The binder covered a surface of the target formed by a glycine-rich loop and the neighbouring helices, where lysine and arginine side chains lay beside aromatic residues and an exposed aspartate. The target was a centromere-binding protein ParB C-terminal domain-containing protein from Actinomycetes, and the binder was a helical minibinder of 83 residues. All complexes were modelled, and the binding outcomes drawn from them were predictions rather than measurements.

Target sequence: MTGHTPPQDVQHAAQRALSWIDEGKAGKGFTDTGRNRAKELAEGAEVPLEHIHKMRQYFARHTVDRDAEGFHHGENGYPTPGRVAWDAWGGDPGETWANREKFDDAD

Starting binder: SLREKFDKLLREYFSEYAIKVVRKLFEEYREILKLPPEEREKEEKKLYKKFEKKFKEKYGDDYEDVDLEKALKELREVYILIQ

This is the structural model for those sequences.
Amino acid sequence: MTGHTPPQDVQHAAQRALSWIDEGKAGKGFTDTGRNRAKELAEGAEVPLEHIHKMRQYFARHTVDRDAEGFHHGENGYPTPGRVAWDAWGGDPGETWANREKFDDAD
Amino acid sequence: SLREKFDKLLREYFSEYAIKVVRKLFEEYREILKLPPEEREKEEKKLYKKFEKKFKEKYGDDYEDVDLEKALKELREVYILIQ
Repeated sequence: MTGHTPPQDVQHAAQRALSWIDEGKAGKGFTDTGRNRAKELAEGAEVPLEHIHKMRQYFARHTVDRDAEGFHHGENGYPTPGRVAWDAWGGDPGETWANREKFDDAD
Repeated sequence: SLREKFDKLLREYFSEYAIKVVRKLFEEYREILKLPPEEREKEEKKLYKKFEKKFKEKYGDDYEDVDLEKALKELREVYILIQ
């Protein structure tokens, strides 16, 4: 499998999510599995194409989370569990990166 | 109210996308609660299996980010009291 290094802005989004998780701002019951996934992005570990496709699917499914009060900075209740999870998956930079055309084909 | 407690618990565990999926589960669960008690356990097991499969298909690998068993147990306990 070919690995791809996440861009620094993706790493920074995941680092922000880890900080929020450590502060207890992630959703109730947020797992070590989810935390470890974010940690790999935050550390710039190489990501296989299969996971990049999973990131695409995540962001597409969870677009509705953006509509909740508190998803965006400055809103009451920021950050929502949905925002913490969004950044744990790489955030807006991760969505942009995962959707680049170079990742459209199977490995 | 118990309904407000249920809604608060949903938001404590789940993002907005996941809440939509879980609410559909509890709509089906509501119908099972109308059955005679001796039939409920079997139908609940069927529903949980069906939900788990559908949840994985629709929620994808991110279902592992939430302790679903714990969440559903707590939600079920509150939901029964509402009915």

Each mutant was made from, and compared with, the best design up to that point, termed the parent.

## Mutant 1: E16Y+E64K

E16Y+E64K was predicted to impair binding. In the parent, binder Glu16 lay against target Asp65 and Ala68, and binder Glu64 formed a salt bridge with target Arg37. The mutant could not be placed reliably. Lysine may have repelled the arginine, but the effects of the substitutions were not separated.

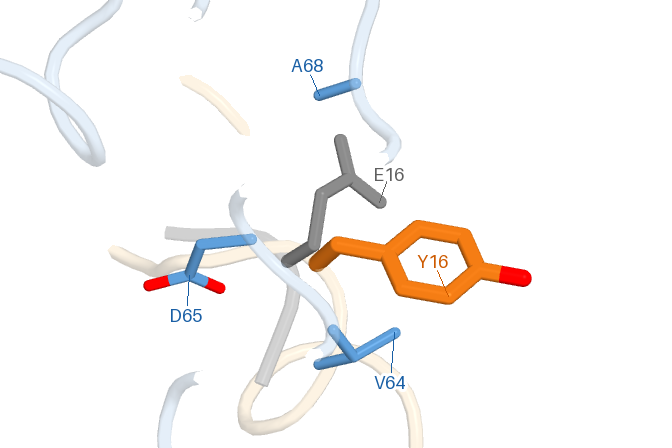
E16Y overlaid on the parent pose near target Val64, Asp65 and Ala68, with the old side chain gray, the new one orange and target residues blue. Throughout, dashed lines are the polar contacts of just the one model drawn; only those that persist from model to model count as bonds in the text.

## Mutant 2: K45E

With K45E, the modelled interface deteriorated. Lys45, in binder helix 3, had made no persistent contact with the target, and the mutant's position was uncertain, so the contacts offered no explanation.

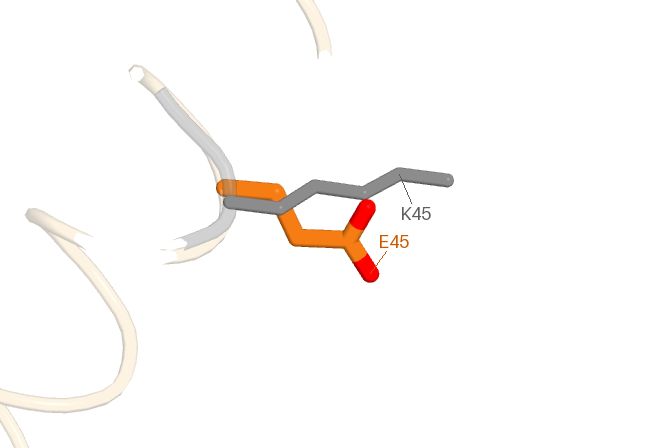
K45E overlaid on the parent pose, with no target residue near enough to draw.

## Mutant 3: D62K+D67H

D62K+D67H was predicted to impair binding severely. Binder Asp62 had paired with target Arg61, hydrogen-bonded to target His62 and rested against target Tyr58 and Trp89, while binder Asp67 shared a main-chain hydrogen bond with target Gly29. No dependable arrangement emerged for the mutant. A positive charge beside Arg61 was a plausible cause, although the new histidine may have contributed.

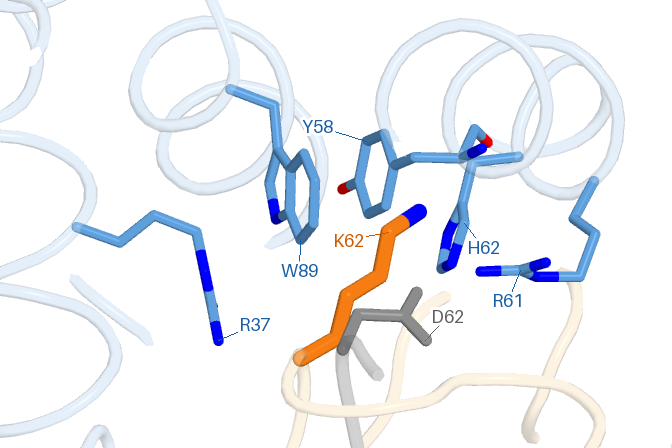
D62K overlaid on the parent pose among target Arg37, Tyr58, Arg61, His62 and Trp89.

## Mutant 4: S15G

The modelled interface deteriorated with S15G. Ser15, in the loop between binder helices 1 and 2, had hydrogen-bonded to target Asp65. Glycine removed the hydroxyl and probably loosened the loop, consistent with the poorly defined complex that resulted.

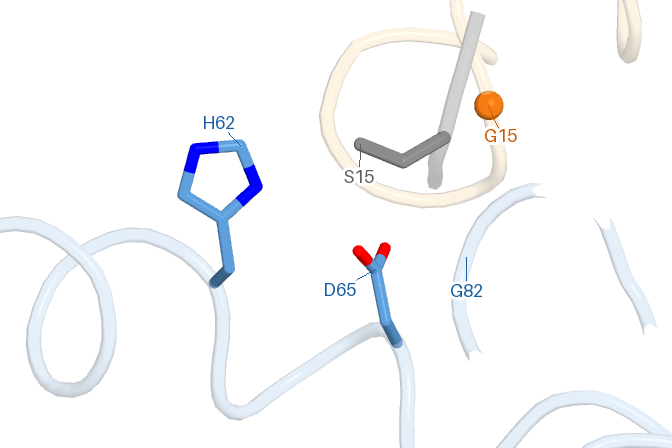
S15G beside target His62, Asp65 and Gly82.

## Mutant 5: D65M

D65M was predicted to impair binding. The binder's own Asp65, in helix 4, had engaged target Thr31 through the backbone, Arg37 through a salt bridge and Trp89 through a hydrogen bond. The mutant had no clear binding mode, perhaps because methionine could not replace the polar interactions of the carboxylate.

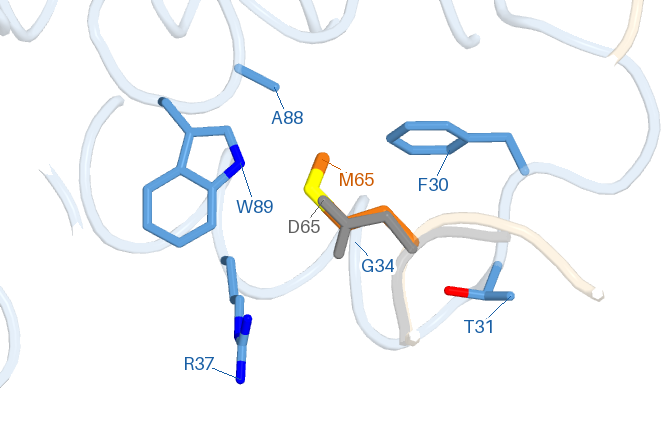
D65M among target Phe30, Thr31, Gly34, Arg37 and Trp89.

## Mutant 6: S15E+V66I

Combining S15E+V66I caused the modelled interface to deteriorate. Binder Ser15 had bonded to target Asp65, whereas binder Val66, in a loop, only grazed target Lys28, Gly29 and Thr31. The new contacts were uncertain. Glutamate may have been repelled by the target aspartate, though this mutant alone could not apportion the loss.

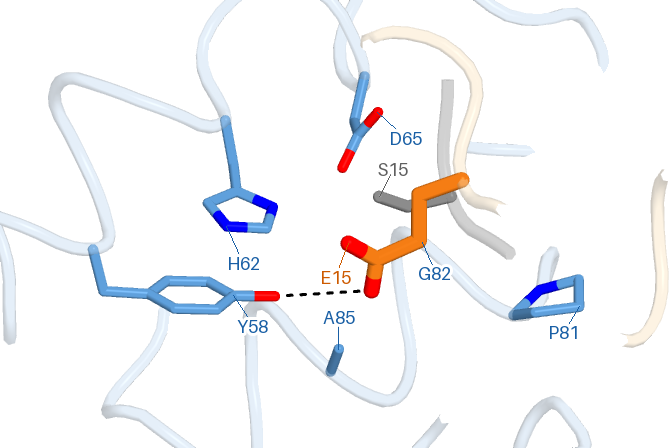
S15E near target Tyr58, His62, Asp65, Pro81 and Gly82.

## Mutant 7: E16N

E16N was predicted to impair binding. Glu16, in binder helix 2, had lain along target Asp65 and Ala68, with a backbone hydrogen bond to the former. The mutant was not positioned with confidence. Because asparagine retained the same backbone groups, the loss of side-chain length or charge seemed the likelier cause.

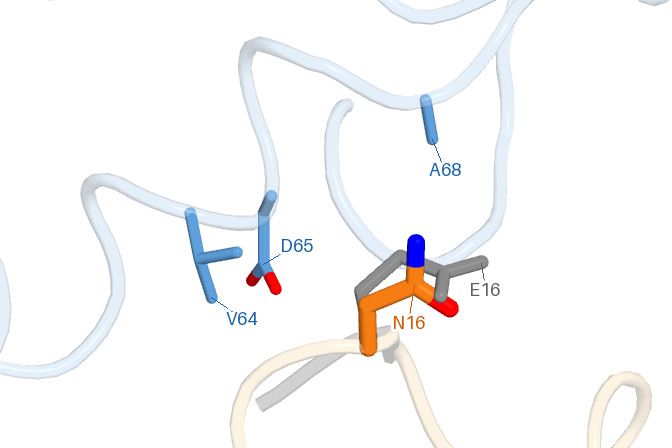
E16N overlaid on the parent pose beside target Val64, Asp65 and Ala68.

## Mutant 8: A18L

With A18L, the modelled interface improved greatly. Ala18, in binder helix 2, had made no lasting contact, whereas leucine reached target His62. Binder Asp67 also settled against target Gly29, while the backbone hydrogen bonds from binder Lys58 and Tyr59 to target Arg61 disappeared. The added nonpolar contact with the histidine ring probably helped to outweigh those losses. This mutant became the parent.

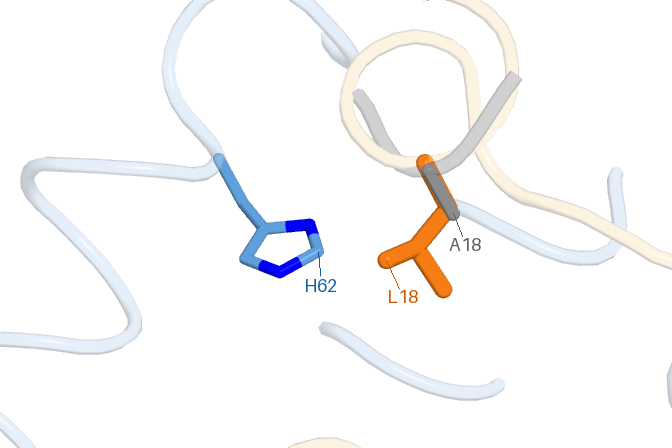
A18L beside target His62.

## Mutant 9: D65V+D67E

D65V+D67E was predicted to impair binding greatly. Binder Val65 lacked the aspartate's bonds to target Thr31, Arg37 and Trp89. It and binder Val66 instead formed main-chain bonds with target Gly29, the former partner of binder Asp67, and Glu67 made no stable contact. Binder Glu64 also lost target Thr31 and Arg37, while binder Glu12 gained packing and a salt bridge with target Lys28. The segment appeared to have slipped out of register along the target loop.

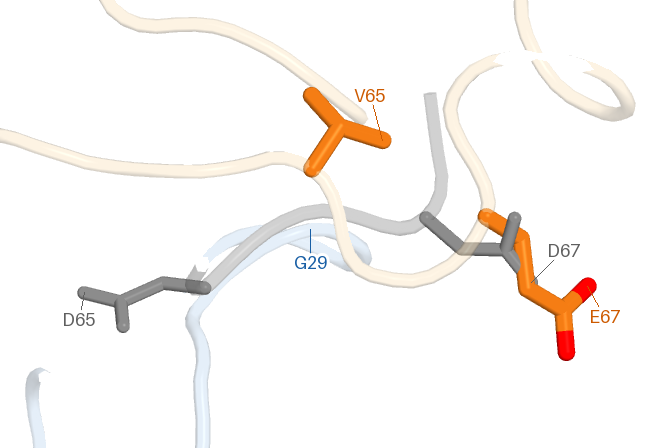
D65V+D67E near target Gly29, with the parent overlaid on the mutant pose.

## Mutant 10: E16H+Y59H

The modelled interface deteriorated sharply with E16H+Y59H. In the parent, binder Glu16 covered target Val64, Asp65 and Ala68, and binder Tyr59, in a loop, leaned on target Arg61. The mutant lacked a reliable orientation. Histidine may have reproduced either contact poorly.

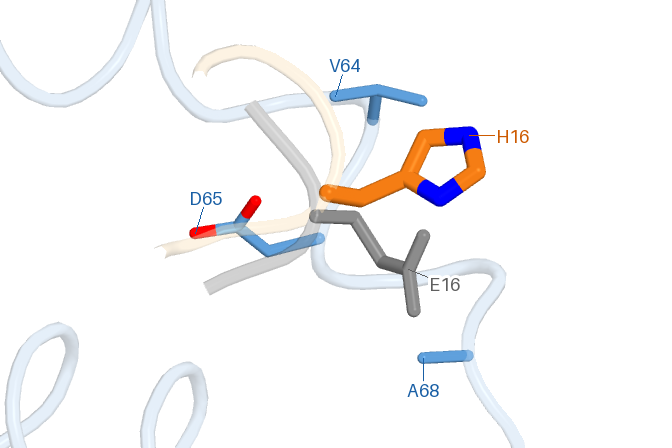
E16H overlaid on the parent pose beside target Val64, Asp65 and Ala68.

## Mutant 11: E16W+E64Y

E16W+E64Y was predicted to impair binding severely. Tryptophan put a bulky ring where binder Glu16 had met target Val64, Asp65 and Ala68. Tyrosine removed the charge of binder Glu64, which had paired with target Arg37 and contacted target Thr31 and Thr33. Either change could have accounted for the absence of a well-defined complex.

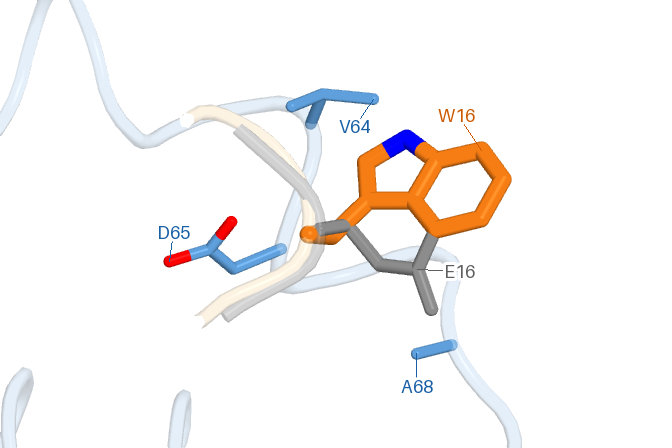
E16W overlaid on the parent pose beside target Val64, Asp65 and Ala68.

## Mutant 12: D61Y

D61Y left predicted binding essentially unchanged. Asp61, in binder helix 4, had formed a salt bridge with target Lys54. Tyrosine instead lay against target Lys54, Arg61 and Trp89 and hydrogen-bonded to target Gln57 and Arg61. The broader contact apparently only offset the lost ion pair, and the parent was retained.

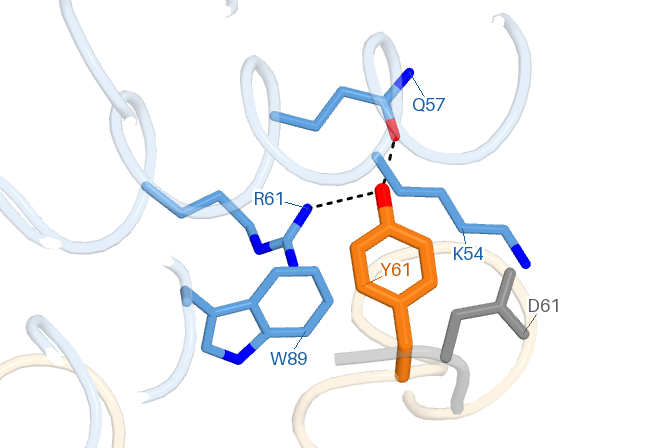
D61Y among target Lys54, Gln57, Arg61 and Trp89.

## Mutant 13: V66I

V66I alone was predicted to improve binding. Like valine, binder Ile66 merely brushed target Gly29 and Thr31, and binder Asp62 lost its packing against target Tyr58, so the contacts did not explain the gain. The result pointed to S15E as the liability in mutant 6, although the parent had since changed. Ile66 was carried forward.

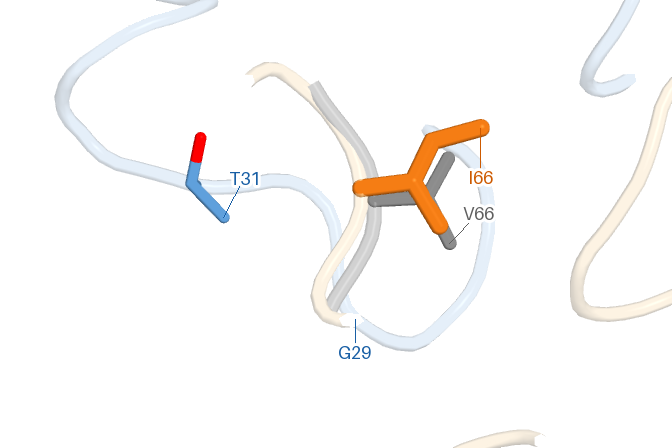
V66I beside target Gly29 and Thr31.

## Mutant 14: L25Y

Following L25Y, the modelled interface deteriorated. Neither side chain at this position in binder helix 2 touched the target consistently. Any effect was presumably indirect, perhaps through the binder's own packing.

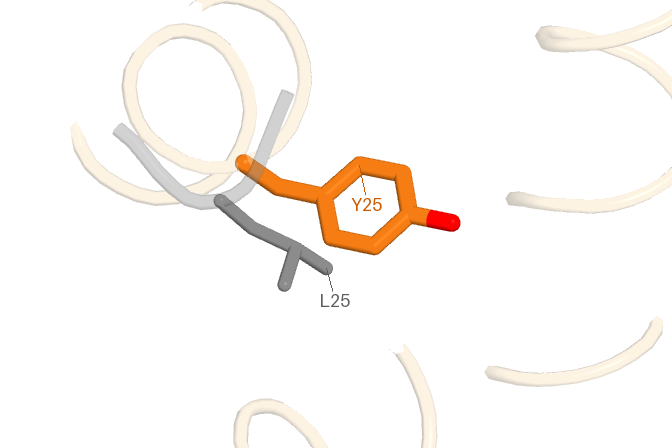
L25Y, with no target residue near enough to draw.

## Mutant 15: S15A

S15A was predicted to impair binding greatly. In this parent, binder Ser15 hydrogen-bonded to target His62 as well as Asp65, and without it the binder could not be placed reliably. Since alanine removed the hydroxyl without adding glycine's flexibility, lost hydrogen bonding was the simplest explanation for both substitutions.

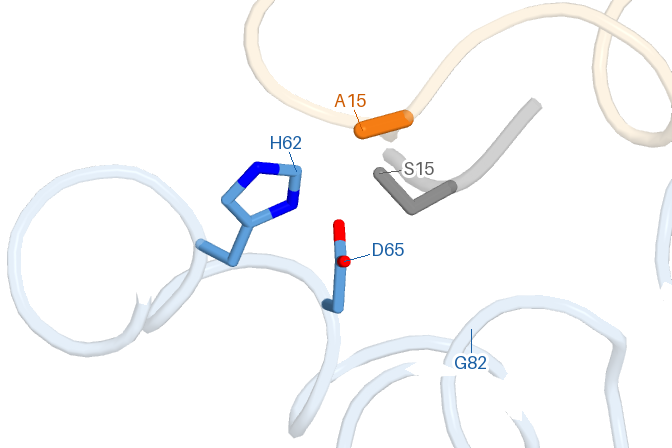
S15A beside target His62, Asp65 and Gly82.

## Mutant 16: E74R

The modelled interface deteriorated sharply with E74R. Glu74, in binder helix 5, had formed a salt bridge with target Lys28. The mutant's placement was uncertain, and charge reversal had probably turned that attraction into repulsion.

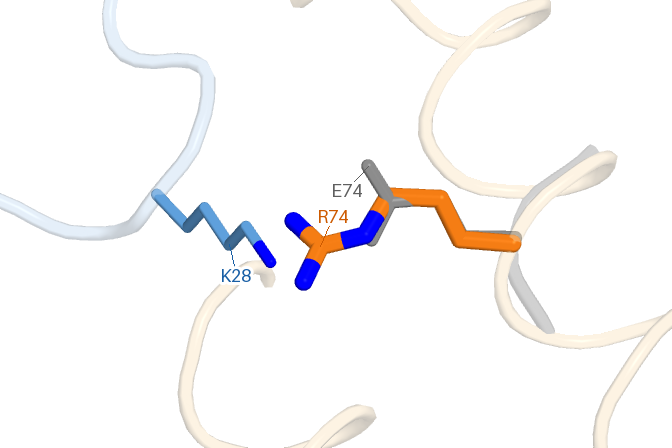
E74R overlaid on the parent pose beside target Lys28.

## Mutant 17: D65N

D65N was predicted to impair binding. Binder Asn65 kept the main-chain bond to target Thr31 and the contact with Gly34, but no longer lay against target Phe30, and the salt bridge to target Arg37 became a hydrogen bond. Binder Glu16 also lost contact with target Ala68. As asparagine nearly matched aspartate in shape, charge appeared to matter here, in agreement with the methionine and valine mutants.

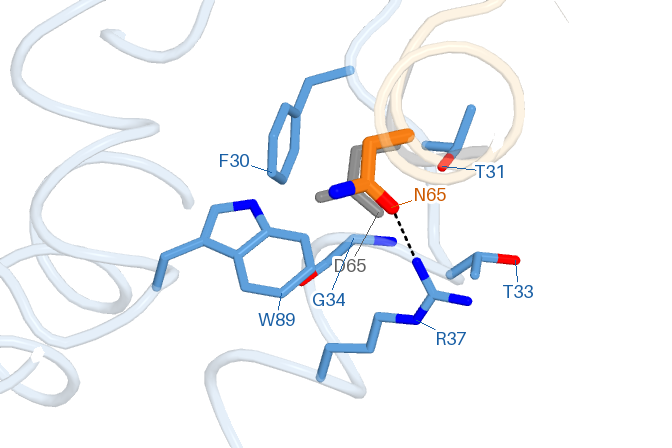
D65N among target Phe30, Thr31, Gly34, Arg37 and Trp89.

## Mutant 18: Y17F+G60P

With Y17F+G60P, the modelled interface improved. Binder Phe17 preserved the tyrosine's packing against target Arg61 and His62 and its backbone bond to target Asp65, suggesting that the hydroxyl was dispensable. Binder position 60 made no persistent contact before or after. Proline may have stiffened the start of helix 4, but the contacts did not explain the gain, and neither substitution was tested alone. Both were carried forward.

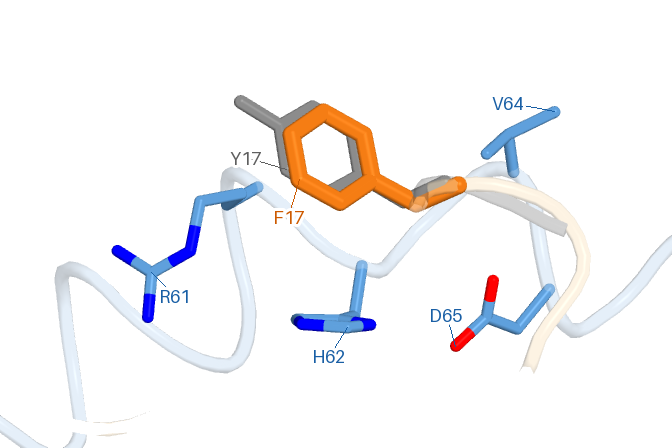
Y17F beside target Arg61, His62, Val64 and Asp65.

## Mutant 19: E12Y+S15L

E12Y+S15L was predicted to impair binding severely. Glu12, in binder helix 1, had shared a main-chain bond with target Lys28, and binder Ser15 had bonded to target His62 and Asp65. No convincing complex was obtained. Loss of the serine hydroxyl fitted the earlier results, although a contribution from tyrosine could not be excluded.

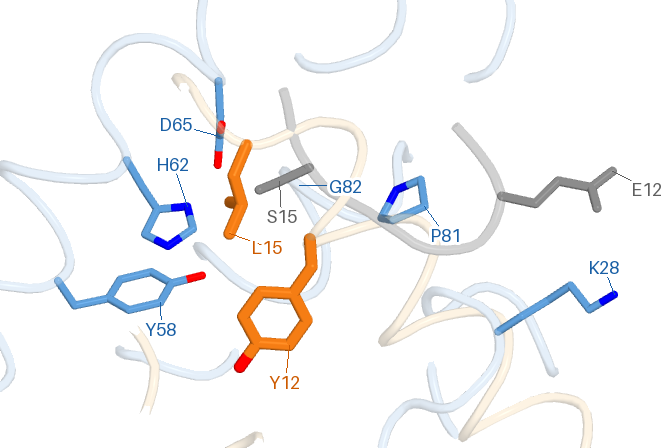
E12Y+S15L overlaid on the parent pose near target Lys28, Tyr58, His62, Asp65, Pro81 and Gly82.

## The final design and the preferences of the target

The best design was mutant 18, which carried Y17F+A18L+G60P+V66I. Its interface was modelled with confidence, and its predicted binding was greatly improved over the start.

Final binder: SLREKFDKLLREYFSEFLIKVVRKLFEEYREILKLPPEEREKEEKKLYKKFEKKFKEKYPDDYEDIDLEKALKELREVYILIQ

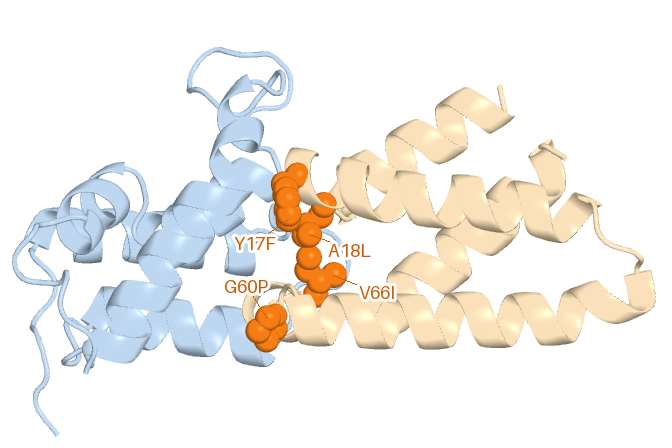
The final complex, with the target pale blue, the binder pale orange and the side chains that differ from the start as orange spheres.

Against the target helix bearing Arg61, His62 and Asp65, the predictions favored a small hydrogen-bonding serine at binder position 15, glutamate at 16 and leucine at 18, with an aromatic ring retained at 17. Every mutant that replaced Ser15 or Glu16 fared worse.

Opposite the target's basic residues, they favored acidic side chains: binder Asp65 facing target Arg37 and binder Glu74 facing target Lys28. Binder Asp62 and Glu64, facing target Arg61 and Arg37 respectively, fitted this pattern but were changed only in double mutants. Binder position 61 accepted either aspartate or tyrosine.

Along the target loop, the favored models kept main-chain bonds from binder Glu12, Asp67 and Asp65 to target Lys28, Gly29 and Thr31, with isoleucine preferred to valine at binder position 66. The predictions disfavored removing the binder's Ser15 hydroxyl, neutralising its Asp65 and placing positive charges opposite the target's lysine and arginine residues, as well as K45E and L25Y outside the interface.